Fitting a minibinder to a DUF148 protein from Ascaris lumbricoides

The chemical problem at this site is how to cover a largely nonpolar helical surface while accommodating the charges and exposed backbone around it. The target is a DUF148 domain-containing protein from Ascaris lumbricoides, possibly just one domain of it.

Target sequence: MIESLNEAISQSSLSTEAKDAFNHLDEIASDQSQTFGDEMQKIASYMQSLPDETRQEMHEFAVNTIKSAIHNDN

Starting binder sequence: MSEEEILKKFREAFKELEGAEFPSTDEQRERVKEILIALIELVIILFDKEEEEKEEEKDLIEFAIIFFLIAFVKVTA

Predicted structure:
């Protein structure tokens, strides 16, 4: 899995619960024998088990990370 | 385009990716990458419109963003 993403998560101000959740997602994603649909279903089910506050933290972190990685439109 | 139409297109792209196997060749990675770019463009449009929507689209965006992060890592690794 990418080390820079895991490092960014570890050094972030995310709660312990959010960091544990991202680690669990990393484990789900490392199984390359499944389809993307199987992977997505596992991720979706796991995310629904988390408190709303944790999901919001993860969402904001992911949005910021993706925006930084993709492009500054303008 | 309306918000409802954007979400419909997003769900169609998601469904298409759902059936795809994990890419193991450069050609398969390119195909998955094209699907991811389409999903990313839809998410950017949703965020550019506003940040105030807090209903079904928030759940969809939340899931999509997390999936994007994970899928992007797998494709670029």
């Amino acid at each position: 899995m990418i080390e820079s993403l895991n490092e960014a998560i570890s050094q972030s101000s995310l709660s312990t619960e959010a960091k544990d959740a991202f680690n669990h997602l990393d484990e789900i994603a490392s199984d390359q024998s499944q389809t993307f649909g199987d992977e997505m279903q596992k991720i979706a089910s796991y995310m629904q088990s988390l408190p709303d506050e944790t999901r919001q933290e993860m969402h904001e972190f992911a949005v910021n990370t993706i925006k930084s990685a993709i492009h500054n439109d303008n | 385009m309306s918000e409802e139409e954007i979400l419909k297109k997003f769900r169609e792209a998601f469904k298409e990716l759902e059936g795809a196997e994990f890419p193991s060749t450069d050609e398969q990675r390119e195909r998955v990458k094209e699907i991811l770019i389409a999903l990313i463009e839809l998410v950017i449009i949703l965020f550019d419109k506003e940040e105030e929507e807090k209903e079904e689209e928030k759940d969809l965006i939340e899931f999509a963003i997390i999936f994007f992060l994970i899928a992007f890592v797998k494709v670029t690794a």

The 77-residue binder starts with its third helix along the target's helices, and its first helix and following loop against target F36 and G37. All structures and shifts in binding described here are computed, and none is measured. Each variant is made from the running best, and changed positions always belong to the binder.

What happens to predicted binding with E to A at position 18, A to S at 20 and F to R at 63 is that it goes down. No reliable pose emerges. Previously, positions 18 and 20 hydrogen-bond to the backbone of target G37 and F36, and binder F63 rests on target M40 and A44. A charge on that nonpolar patch may be costly, but the three changes cannot be separated.

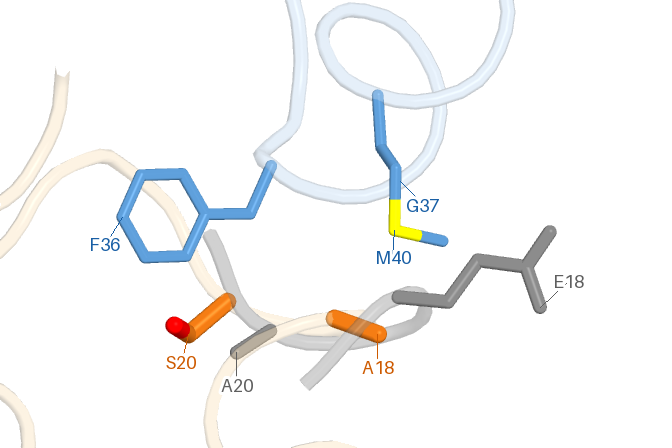
Positions 18 (E to A) and 20 (A to S) near target F36, G37 and M40, with old side chains gray, new ones orange and target residues blue. Only one of the repeated predictions is pictured each time, with dashes for its possible hydrogen bonds; the text goes by what most predictions agree on, which may be fewer bonds.

With A to L at position 20, the modelled interface is likely better than that of the running best. This loop residue keeps its backbone hydrogen bond to target F36 and now packs against it too, plausibly because leucine reaches farther. Binder I44 and D48 also pick up target K67. L20 is carried forward.

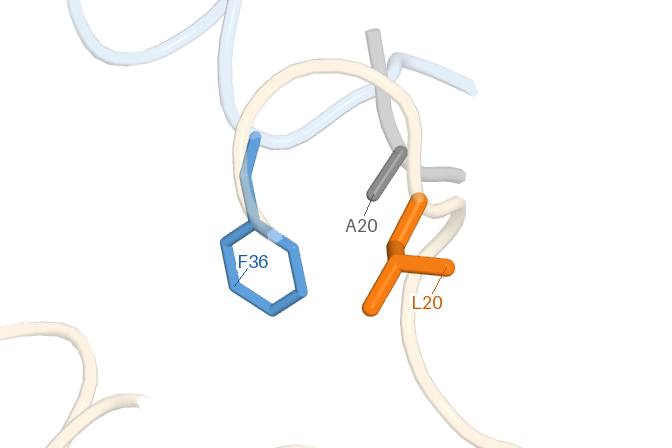
A to L at position 20, beside target F36.

Changing L to M at position 17 and P to V at 23 appears detrimental to predicted binding. Both original residues lie against target F36, and the variant cannot be placed with confidence. Leucine's shape or proline's stiffening of the loop may matter.

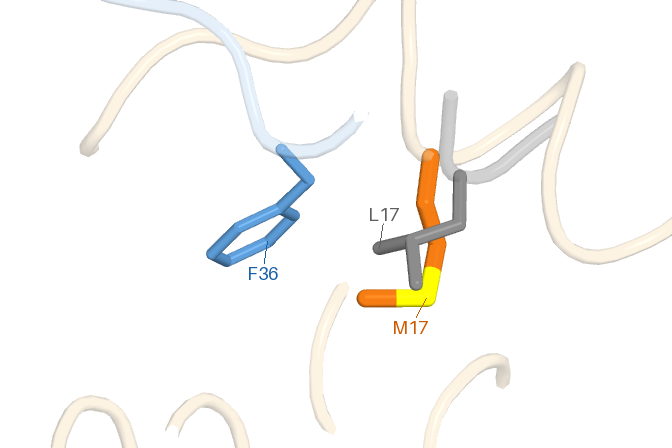
L to M at position 17, beside target F36.

With E to Y at position 18, binding is expected to go down. The pose is again uncertain. Glutamate at the end of the first helix sits against target G37, but its hydrogen bond uses backbone atoms that tyrosine also has, so that bond alone does not explain the loss.

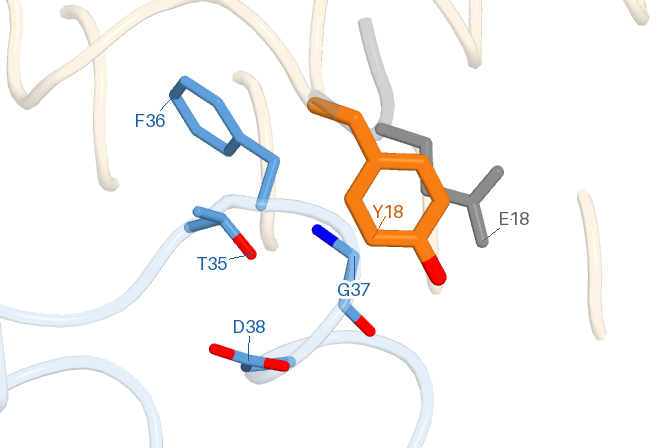
E to Y at position 18, laid onto the earlier pose near target T35, F36, G37 and D38.

For V to S at position 73 with K to R at 74, the computed interface likely improves on the running best. In the third helix, serine keeps valine's contacts with target I2 and L5. Arginine stays on target A29 but lacks lysine's hydrogen bond there and its salt bridge to target E39. Binder E18 gains a backbone hydrogen bond to target T35, though the contacts offer no clear explanation overall. Both changes are kept.

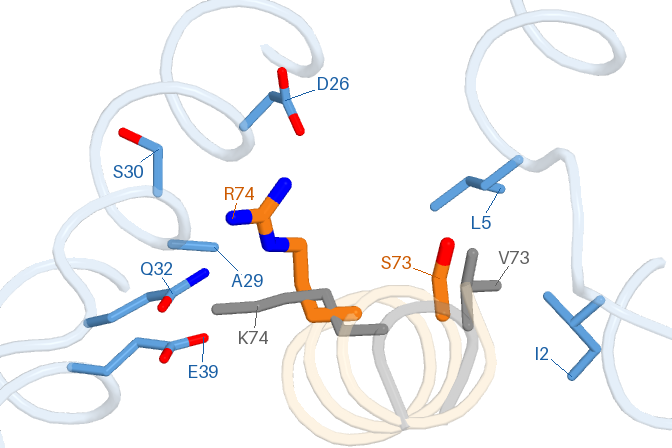
V to S at position 73 and K to R at 74, near target I2, L5, A29 and E39.

A to Q at position 71 appears harmful to modelled binding. Glutamine retains the contact with target F36 and adds a hydrogen bond to target E39, while binder E18 loses its bond to target T35. Desolvating an amide beside an aromatic ring may cost more than the new bond returns.

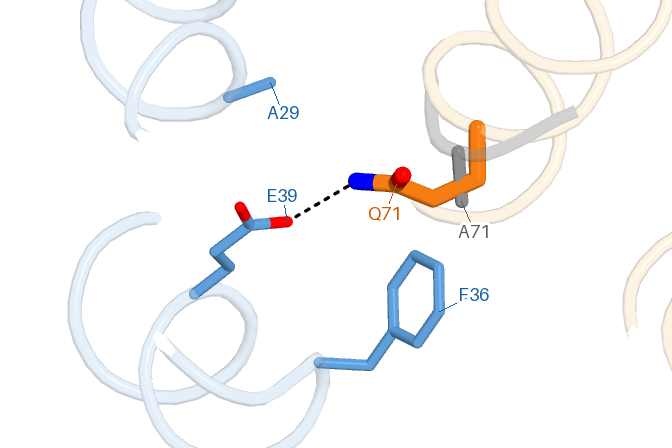
A to Q at position 71, near target A29, F36 and E39.

What happens to predicted binding with L to M at position 69 and F to I at 72 is that it stays about the same. Methionine fills leucine's pocket of target L5, F61, A62, T65 and I66 and also reaches target F22. Neither residue at 72 holds a steady contact. The running best is unchanged.

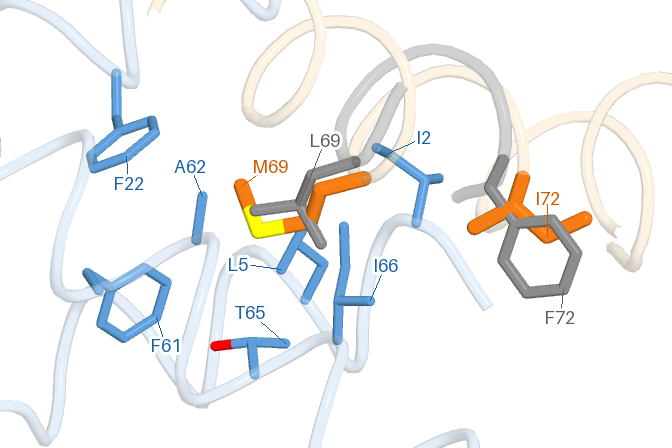
L to M at position 69 and F to I at 72, with target L5, F22, F61 and I66.

With L to V at position 20 and V to A at 75, the predicted interface is likely worse than that of the running best. V20 still bonds to and touches target F36, but position 75 loses its faint contact there and binder E18 lets go of target T35. Smaller side chains may cover the ring less well.

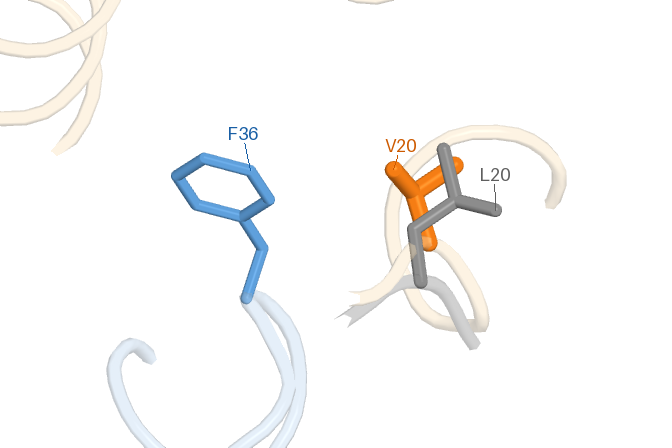
L to V at position 20, beside target F36.

Changing F to L at position 47, L to T at 69 and A to I at 71 appears inconsequential for computed binding. L47, in the second helix, loosens from target H59 and V63. T69 gives up much of the pocket but hydrogen-bonds to the backbone of target A62, and I71 stays on target F36. Gains and losses may cancel, and none of the changes is kept.

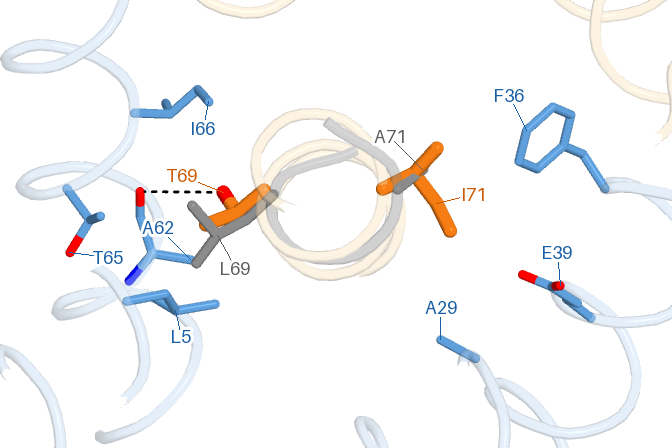
L to T at position 69 and A to I at 71, near target L5, F36, A62 and T65.

With E to K at position 62 and R to N at 74, predicted binding drops sharply. No dependable pose remains. Binder E62 had formed a salt bridge with target R55, and binder R74 had rested on target A29. Repulsion between lysine and target R55 is a plausible cause, though the asparagine may contribute.

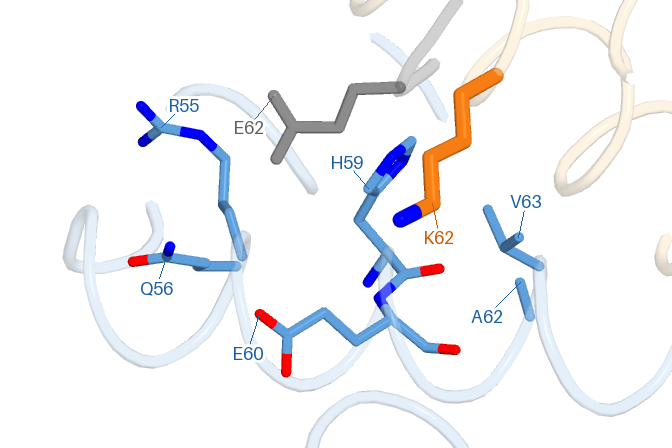
E to K at position 62, laid onto the earlier pose near target R55 and H59.

For E to R at position 21 with I to F at 65, the modelled interface is likely better than that of the running best. Glutamate only grazes the target's loop, whereas arginine hydrogen-bonds to the backbone of target S33 and lies on target T35. Position 65 trades target A62 for H59 and I66, keeping V63, as suits a broad ring. Either change could be responsible, and both go forward.

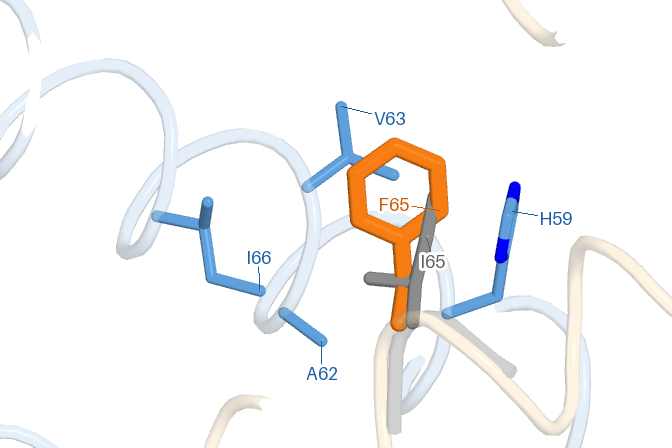
I to F at position 65, near target H59, A62, V63 and I66.

Changing V to L at position 32 and L to Y at 69 appears detrimental to predicted binding. L32 stays on target F36, and tyrosine adds target F22 to the pocket contacts. However, binder P23 leaves target F36 and binder E18 loses target T35. The extra bulk may shift the fit.

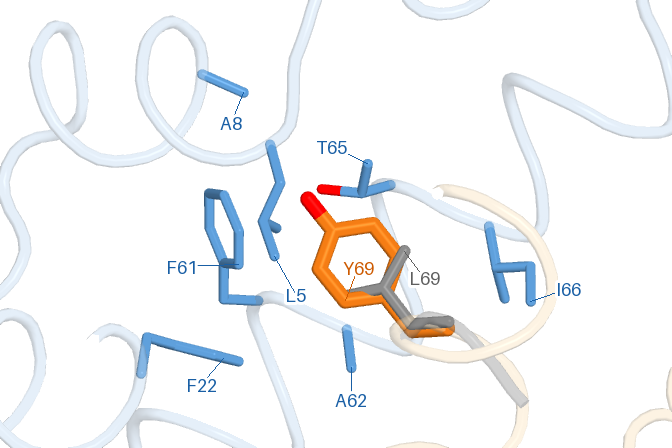
L to Y at position 69, among target L5, F22, F61 and I66.

What happens to computed binding with I to L at position 61, F to S at 63 and A to S at 77 is that it goes up. Position 61 still only brushes target H59, position 63 moves from target M47 to A44, and position 77 from target I2 to M1. Binder I66 and F67 now reach target I43, suggesting that removing the ring lets the helix settle. All three changes are kept.

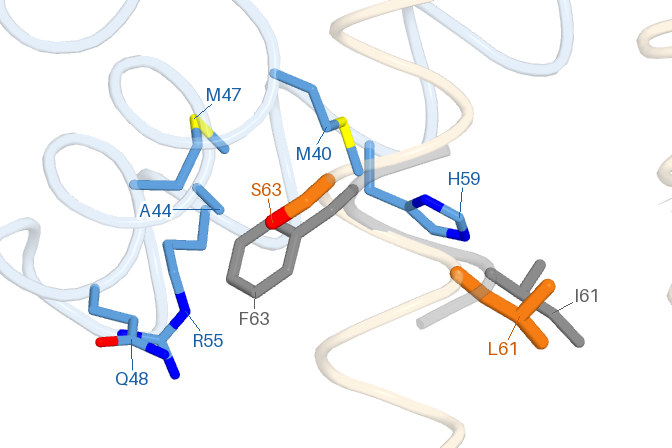
I to L at position 61 and F to S at 63, near target A44, M47 and H59.

With F to Q at position 47 and F to L at 68, the predicted interface likely surpasses that of the running best. Position 47 loosens from target H59, and 68 remains marginal to target I66. The gains lie elsewhere, perhaps through repacking: binder D59 pairs with target R55, binder I40 meets target I66, and binder I70 meets target L25. Both changes are carried forward.

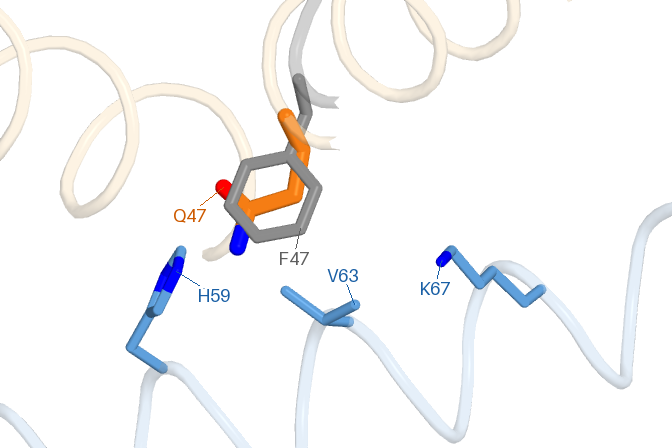
F to Q at position 47, near target H59, V63 and K67.

Changing F to A at position 14 and F to M at 22 appears unfavorable for modelled binding. Alanine cannot reach target M40 as the ring did, position 22 moves from target Q32 to F36, and binder P23 loses target F36. Thinner nonpolar cover is a plausible reason.

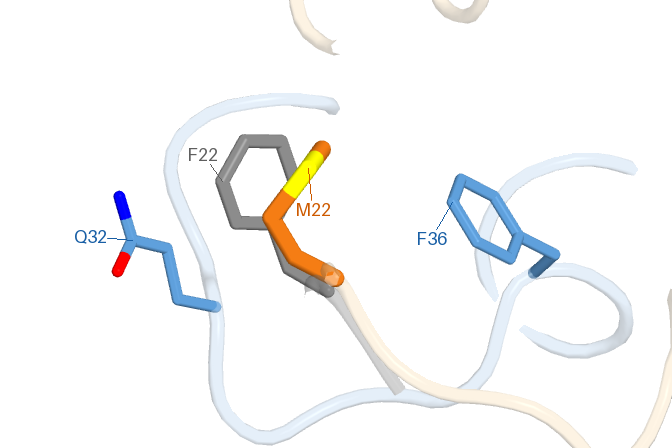
F to M at position 22, near target Q32 and F36.

With F to E at position 22 and F to M at 67, binding is expected to fall steeply. Glutamate stays on target Q32, but methionine keeps only target M40 and I43, giving up F36 and E39. Binder salt bridges to target R55 (from D59) and K67 also disappear. The central ring at 67 may be hard to replace, although the new loop charge could share the blame.

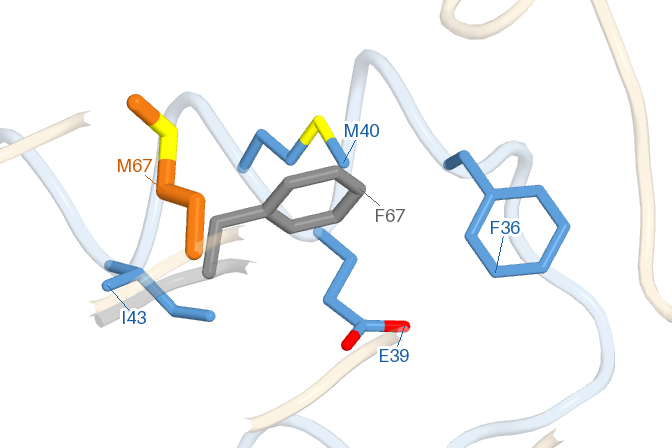
F to M at position 67, near target F36, E39, M40 and I43.

The best design overall is the variant that introduces Q47 and L68. It also carries L20, R21, L61, S63, F65, S73, R74 and S77, has a confidently modelled interface, and is predicted to bind far better than the start.

Final binder sequence: MSEEEILKKFREAFKELEGLRFPSTDEQRERVKEILIALIELVIILQDKEEEEKEEEKDLLESAFIFLLIAFSRVTS

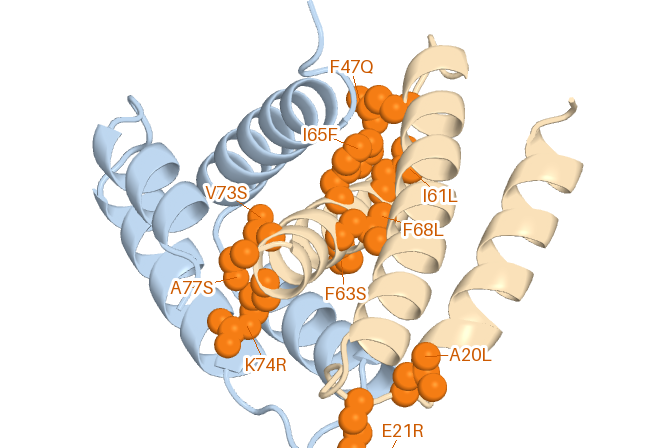
The final complex, with the target pale blue, the binder pale orange and side chains that differ from the start as orange spheres.

The predictions favor nonpolar cover around target F36, M40 and I43, supplied by binder F14, L17, L20, P23, V32 and F67, with alanine rather than glutamine at 71. Binder E18 and L20 hold the neighboring target backbone, joined by R21. Along the third helix, they favor I66, F65 and a medium nonpolar residue at 69, with small serines accepted at 63 and 73. At the rim, binder D59 and E62 face target R55, binder D48 faces target K67, and binder R74 ends up paired with target D26.

They disfavor tyrosine at 18 and, on evidence from combined changes only, positive charge at 62 or 63, tyrosine at 69, and loss of the rings at 14, 22 and 67.